The starting design is a helical minibinder of 92 residues, and its target is a Cupin 2 conserved barrel domain-containing protein from Caudoviricetes sp.

Target sequence: MDIGNLGFKQEIVDDIIYREFEPTMDEDQLYWHKDAANRLIYVIEGEGWKLQMDNEIPFTLTENCEYFIQKETFHRLHLGKSKLILKIQEF

Starting binder sequence: SKKMSLEELMDALAELAGEAESDEELEALANMFGSVFDTAKEYEEFVEALKKLREAGSVKDLDPESQEIVIRALKKKGQKAIRRYRRELAAQ

A model of the two together, with the target as the first chain:
């Protein structure tokens, strides 16, 4: 059961997830979570957003860069200054 | 909006935890507290405290460590988190 407003929009095209976050979203919607699949995250657009992996300090997500999130690893986003658009591939 | 006392927040959280039909629902409740937790370990400890609360029925019946975890979260974001969760349930 999926309870709550997710705080982002997404579209799936040929098994690729495109996810968009607004800088005006409620920061409390950016909670700690983990995913069942590995994720390769490409930053299409975004300024000031950070990703924090379990047991690490947050690091800045850089536009046109790619990041790997290992399955079953807790992580969360930290709010940035602009719209954030991610291309997410699961495997 | 009307302000809830800590005791009222404790009772409301116990009620919501007790109504959860799965661990996924408890996690959804915990997620309403989102930014309160500085680390994933703190989040996980809160989820485990909620599982204990579901079984115990009252915050006052929890072991001291679990009580402290729950009360700390309620003091920081309890009213916002509980009201938001109830609003989401009503929208189902």
């Amino acid at each position: 059961m999926d309870i709550g407003n997710l705080g982002f929009k997404q579209e799936i095209v040929d098994d690729i997830i495109y996810r968009e976050f607004e800088p005006t979203m409620d920061e409390d919607q950016l909670y700690w979570h983990k995913d069942a699949a590995n994720r390769l995250i490409y930053v299409i657009e975004g300024e000031g957003w950070k990703l924090q992996m379990d047991n690490e300090i947050p690091f800045t997500l850089t536009e046109n860069c790619e990041y790997f999130i290992q399955k079953e690893t807790f992580h969360r986003l930290h709010l940035g200054k602009s719209k954030l658009i991610l291309k997410i591939q699961e495997f | 909006s009307k302000k809830m006392s800590l005791e009222e927040l404790m009772d409301a959280l116990a009620e919501l935890a007790g109504e959860a039909e799965s661990d996924e629902e408890l996690e959804a409740l915990a997620n309403m507290f989102g930014s309160v937790f500085d680390t994933a370990k703190e989040y996980e400890e809160f989820v485990e405290a909620l599982k204990k609360l579901r079984e115990a029925g009252s915050v006052k019946d929890l072991d001291p460590e679990s009580q402290e975890i729950v009360i700390r979260a309620l003091k920081k974001k309890g009213q916002k988190a509980i009201r938001r969760y109830r609003r989401e349930l009503a929208a189902q």

All structures here are computer models of the complex, and the binding outcomes are predictions drawn from them, not measurements.

The binder's E25, A28 (both helix 2) and Y85 (helix 5) rest against the target's N-terminal M1 and I3, while binder N31 lies against target Y31. From helix 3, A40, Y43 and E44 cover the target's aromatic W32 and F74, and the backbone of binder F37 hydrogen-bonds to W32. The target's acidic D26 and D28 form salt bridges with binder K77, K80 and R84, and D28 also takes a hydrogen bond from binder S35. Each candidate is compared with the parent sequence, meaning the best design so far, and substitutions always refer to the binder.

Q: Could you say whether Y43R is a favourable change for binding the target?

A: Yes, it is predicted to be favourable. The tyrosine in helix 3 lies against target W32 and F74. Arginine keeps the contact with F74 and adds a hydrogen bond to the backbone of W32. Its long stem can cover an aromatic ring while its tip donates hydrogen bonds, which probably suits this spot. Y43R is carried forward.

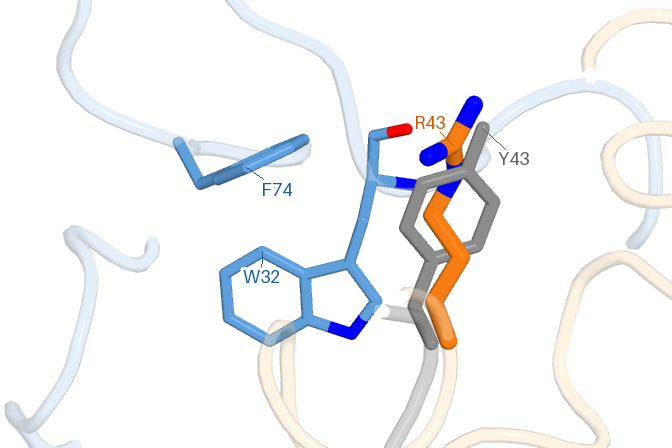
Y43R beside target W32 and F74, with the old side chain gray, the new one orange and the target's residues blue. Each close-up shows one of several predicted models, with close polar atoms joined by dashes; only those that persist from model to model count as bonds in the text.

Q: What does D38E do to the binder's affinity for the target?

A: It raises the predicted affinity. Aspartate and glutamate at this loop position both only graze target W32 and Q52, so the local contacts do not explain the gain. Elsewhere, binder L89 comes to rest on target M1, which may reflect a small shift in seating. D38E joins the parent sequence.

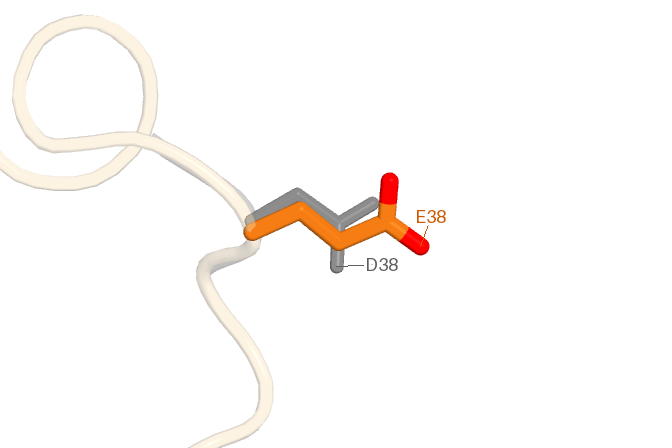
D38E, with no target residue close enough to be drawn.

Q: Should the E44M+E88I candidate be considered a downgrade from the parent sequence?

A: Yes, a predicted downgrade. In helix 3, methionine touches target F74 just as glutamate does. In helix 5, E88 lies against target I3 and G4, but isoleucine finds no lasting contact. Binder R43 also leaves F74, Y85 leaves I3, and R84 loses its salt bridge to target D26. Neither substitution can be blamed alone, and both are dropped.

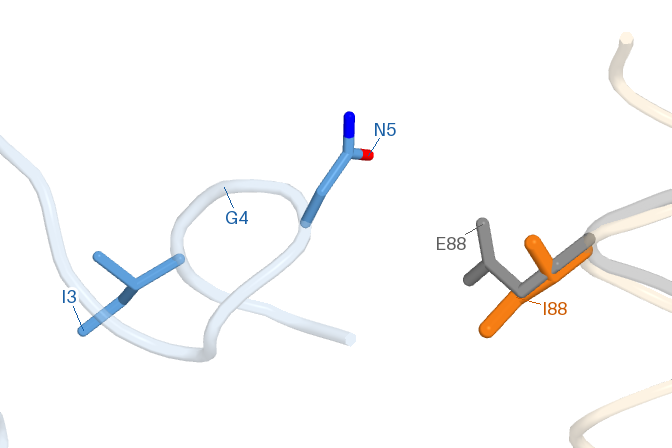
E88I near target I3, G4 and N5.

Q: Does binding survive K80H intact?

A: No, it is predicted to weaken sharply. K80 in helix 5 forms salt bridges with both D26 and D28 of the target, and with histidine the complex cannot be modelled reliably. Histidine is shorter and mostly uncharged at neutral pH, so it probably cannot serve this acidic pair. K80 stays.

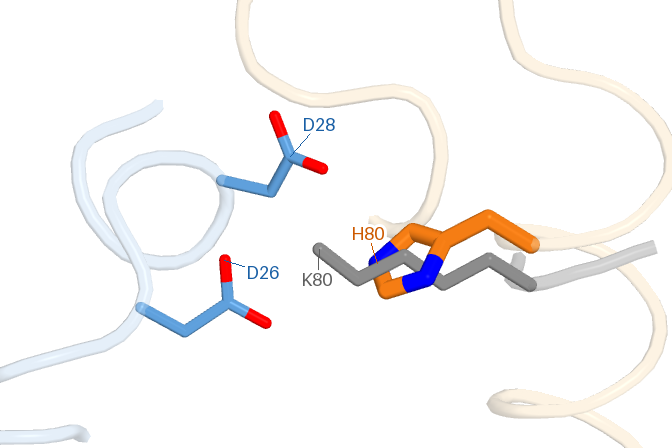
K80H beside target D26 and D28.

Q: Is S35H favourable or unfavourable for binding?

A: Strongly unfavourable, by prediction. The loop serine hydrogen-bonds to target D28, with backbone hydrogen bonding at the same spot. The histidine candidate has no dependable placement, so its contacts cannot be read. A rigid, polar ring may simply fit poorly here. The parent sequence is unchanged.

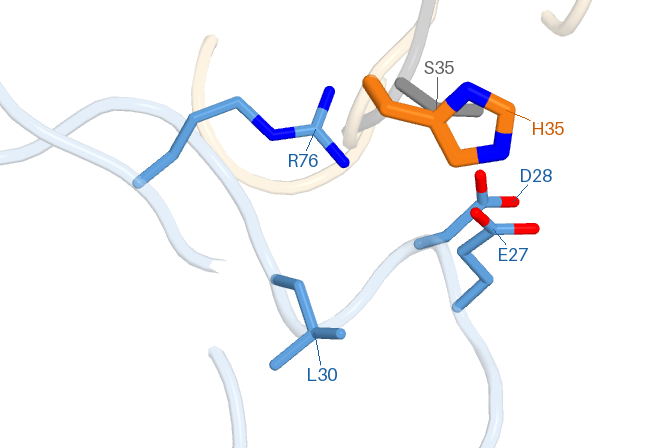
S35H among target E27, D28, L30 and R76.

Q: Would the binder bind better or worse after M32L?

A: Much worse, the model suggests. Binder M32 in helix 2 only brushes target I3 and G4. Leucine makes firmer contact with I3, but binder L89 loses its own contact with that residue. A branched side chain may disturb the packing that flexible methionine allows, although the contacts hardly account for so large a drop. M32 is kept.

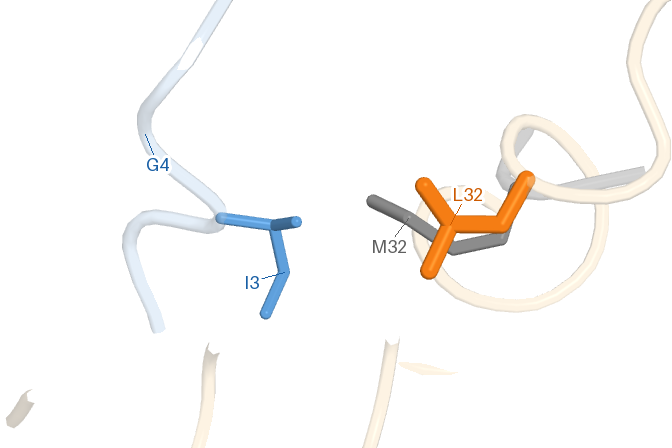
M32L near target I3 and G4.

Q: Could you say whether A40Q is a favourable change for binding?

A: No, it is predicted to be unfavourable. A40 in helix 3 sits against target W32 and F74. Glutamine touches both and reaches target D54 as well, but its neighbours pay for this. Binder R43 loses its hydrogen bond to the W32 backbone, and both R43 and E44 come away from F74. Alanine's small size probably lets the whole helix approach closely, and it stays.

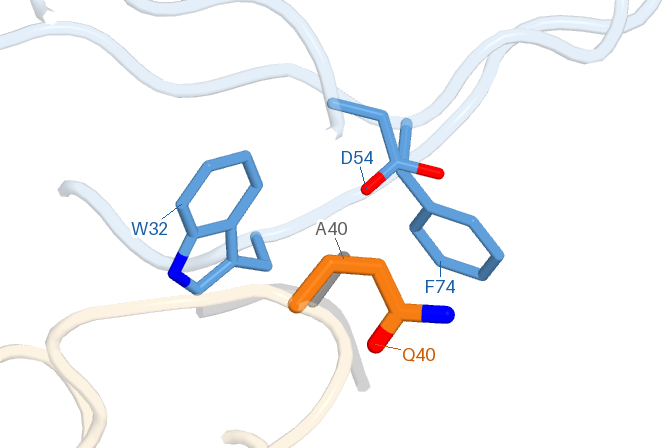
A40Q beside target W32, D54 and F74.

Q: What does N31Y do to affinity?

A: It lowers the predicted affinity greatly. The asparagine in helix 2 lies against the target's own Y31. Another aromatic ring could in principle stack there, yet the candidate yields no trustworthy arrangement. The space may be too tight for it, and the binder keeps N31.

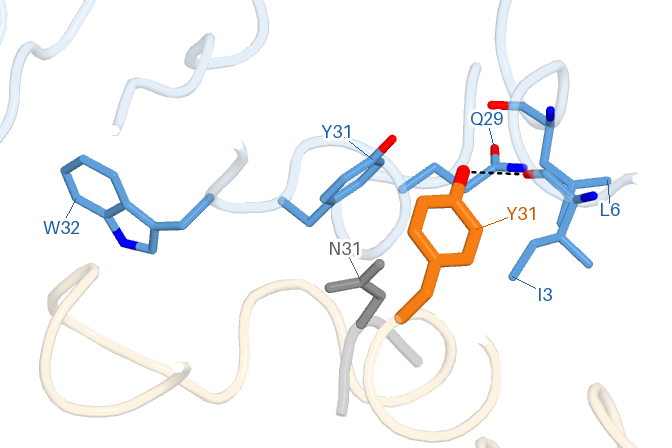
N31Y among target I3, L6, Q29, Y31 and W32.

Q: Should the R43I candidate be considered a downgrade from the parent sequence?

A: Yes, a large predicted downgrade. R43 now rests on target W32 and F74 and hydrogen-bonds to the W32 backbone, whereas isoleucine leaves the docking uncertain. The original tyrosine gives a workable model without that hydrogen bond, so its loss is unlikely to be the whole reason. Short, branched isoleucine may lack the reach of either residue. R43 remains.

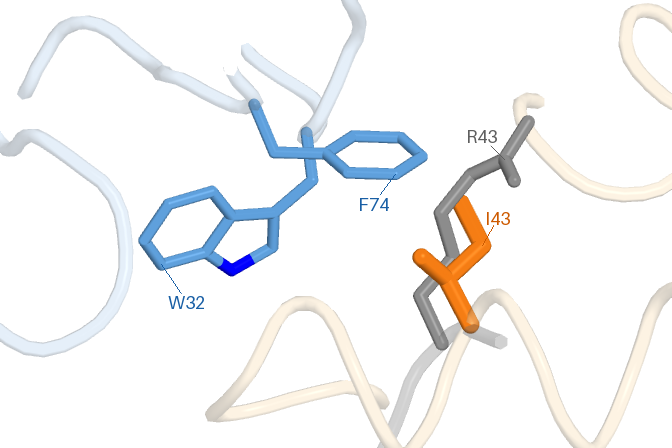
R43I beside target W32 and F74.

Q: Does binding survive S35I+E88A intact?

A: Yes, and it is predicted to improve. Isoleucine in the loop gives up serine's side-chain hydrogen bond to target D28 but keeps the backbone one, and it nestles against target E27, D28 and R76. Even charged residues have carbon stems that a nonpolar side chain can cover. In helix 5, A88 keeps contact with target I3 but not G4.

Elsewhere, binder K80 lies more closely on D28, while R43 eases off W32, L89 leaves M1 and R84 loses its salt bridge to D26. This candidate alone cannot divide the credit between its substitutions, and both are carried forward.

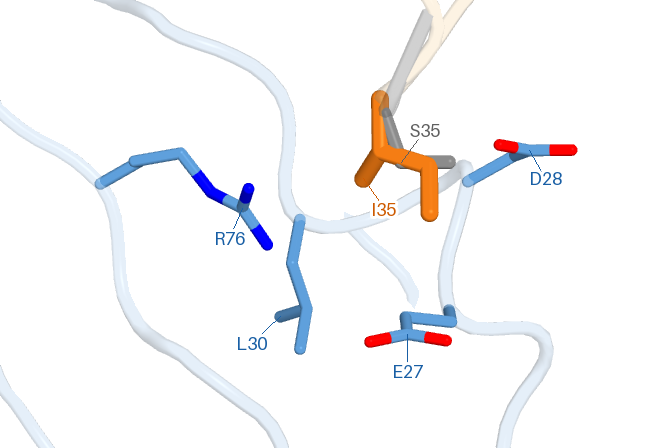
S35I among target E27, D28, L30 and R76.

Q: Is E24R+K77I favourable or unfavourable for binding?

A: Highly unfavourable in the prediction. E24 in helix 2 scarcely reaches target M1, while the loop residue K77 lies against target D28 and forms a salt bridge with it. The candidate has no reliable bound model. Losing the positive charge beside D28 is a plausible cause, but the charge reversal at position 24 could also contribute. Neither substitution is kept.

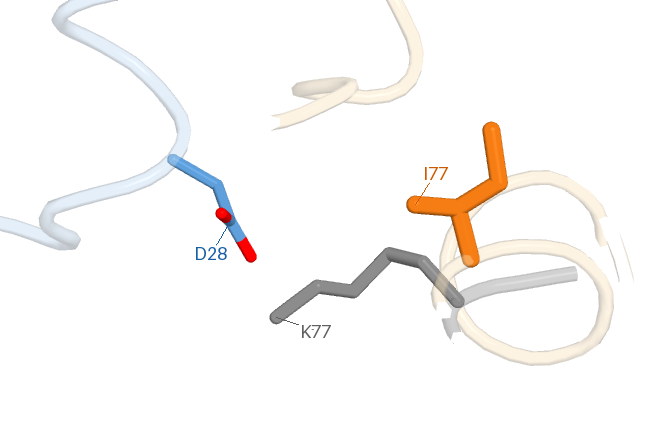
K77I beside target D28, with the candidate laid onto the parent sequence's pose.

Q: Would the binder bind better or worse after R84F?

A: It is expected to bind far worse. R84 in helix 5 by now only skims target D28 and Q29, yet with phenylalanine no convincing complex emerges. Such light contacts do not explain the result. Arginine's charge may still help near the acidic patch, or an aromatic ring may be hard to accommodate. R84 stays.

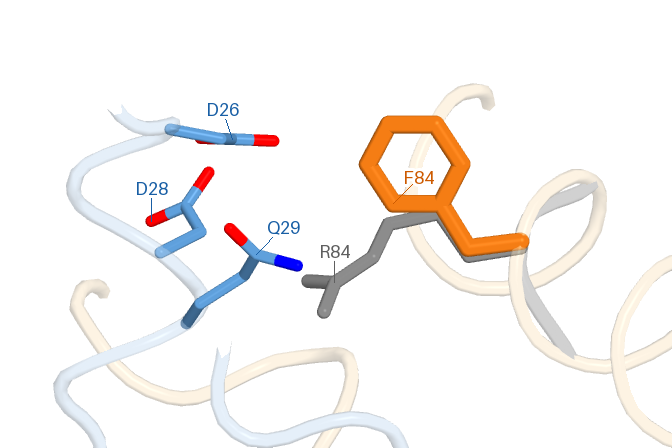
R84F near target D26, D28 and Q29, with the candidate laid onto the parent sequence's pose.

Q: Could you say whether E38M is a favourable change for binding?

A: No, the prediction is unfavourable. Both side chains make only glancing contact with target W32, and binder R43 actually gains contact with that ring. The contacts leave the decline unexplained, though glutamate now ranks above both aspartate and methionine at this loop position. E38 is retained.

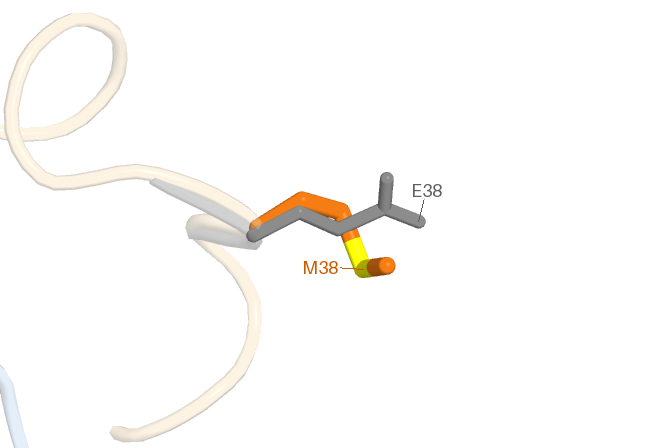
E38M, with no target residue near enough to appear.

Q: What does M10Q do to affinity?

A: It raises the computed affinity. Position 10 is in helix 1, where neither methionine nor glutamine stays in touch with the target. Any benefit is presumably indirect, perhaps through the binder's own fold, and the contacts offer no explanation. M10Q enters the parent sequence.

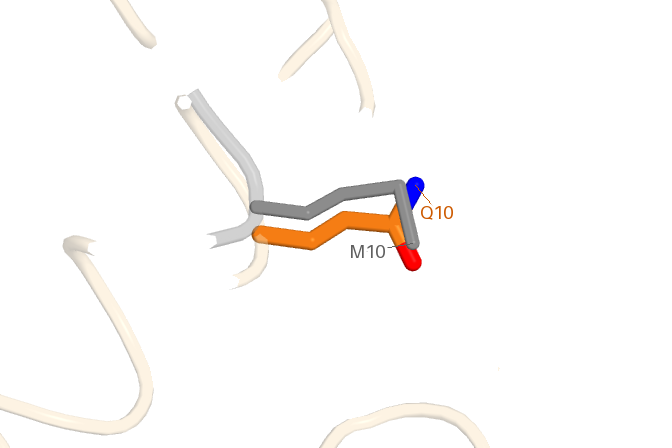
M10Q, with no target residue within drawing range.

Q: Should the T39I candidate be considered a downgrade from the parent sequence?

A: Yes, a steep downgrade in predicted binding. Threonine and isoleucine both sit at the fringe of target W32, and the losses appear elsewhere. Binder A28 leaves target I3, and binder I35 loses both its packing and its backbone hydrogen bond with target D28. Threonine just before a helix often caps it through its hydroxyl, so isoleucine may unsettle the loop leading into helix 3. T39 stays.

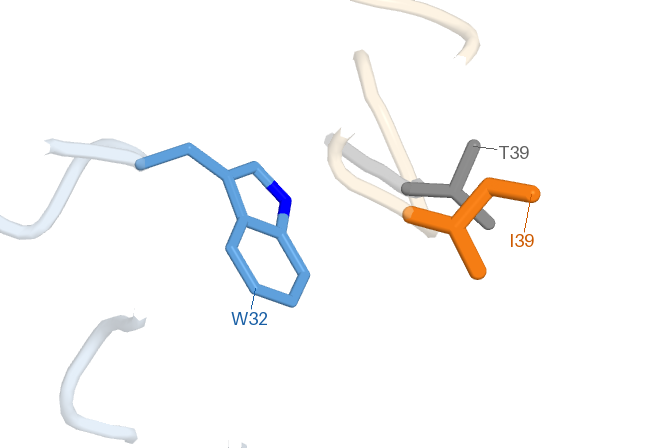
T39I near target W32.

Q: Does binding survive R43S+R84Y intact?

A: No, it is predicted to weaken severely. The parent sequence has R43 against target W32 and F74, hydrogen-bonded to the W32 backbone, and R84 at the edge of target D28 and Q29. The candidate cannot be placed with confidence. The result echoes both the shorter side chain of R43I and the aromatic ring of R84F, so either substitution could be responsible. Both arginines remain.

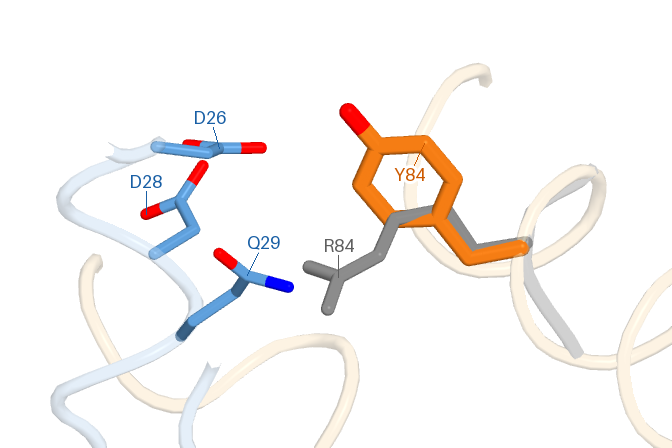
R84Y near target D26, D28 and Q29, with the candidate laid onto the parent sequence's pose.

Q: Is I35S favourable or unfavourable for binding?

A: It is predicted to be unfavourable. Serine restores the side-chain hydrogen bond to target D28 and keeps the backbone one, but gives up isoleucine's packing against target E27, D28 and R76. Binder K80 also loosens on D28 and E25 leaves target M1, although Q92 gains contact with target I3. Because A88 is still present, this reversal isolates the value of I35, suggesting that nonpolar coverage is worth more here than serine's hydrogen bond. I35 stays.

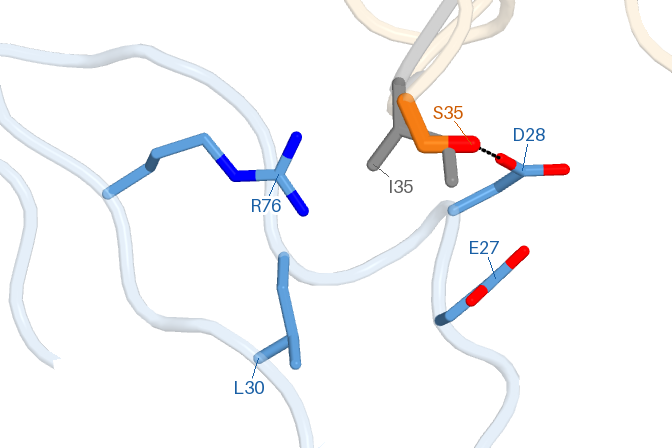
I35S among target E27, D28, L30 and R76.

The best design overall carries M10Q+S35I+D38E+Y43R+E88A. It is predicted to bind far better than the starting design, and its interface is modelled with confidence.

Final binder sequence: SKKMSLEELQDALAELAGEAESDEELEALANMFGIVFETAKEREEFVEALKKLREAGSVKDLDPESQEIVIRALKKKGQKAIRRYRRALAAQ

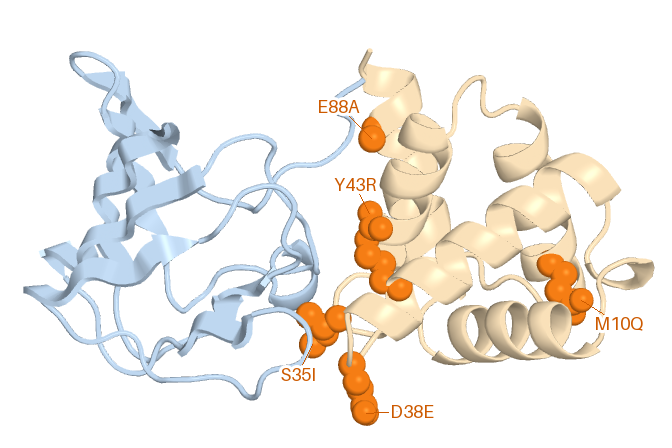
The final complex, with the target pale blue, the binder pale orange and the side chains that differ from the start shown as orange spheres.

At the target's acidic D26 and D28, the predictions favour long, positive side chains, with binder K80 bridging both and K77 meeting D28. Next to them, binder position 35 does best with isoleucine, which covers target E27, D28 and R76 while keeping a backbone hydrogen bond. At the target's aromatic W32 and F74, they favour a small alanine at binder position 40 and an arginine at 43 that can both pack and reach the W32 backbone, supported by binder E44 and the F37 backbone. The target's M1 and I3 are covered by binder E25, A28, M32, Y85, A88 and Q92, and target Y31 by the modestly sized N31.

The predictions argue against histidine at binder positions 35 and 80, aromatic rings at 31 and 84, more bulk at 40, a shorter side chain at 43 and leucine at 32. They also favour Q10, E38 and T39, which have little or no contact with the target. An added contact is not enough by itself, since A40Q and M32L each gain one locally while their neighbours lose hold and predicted binding falls.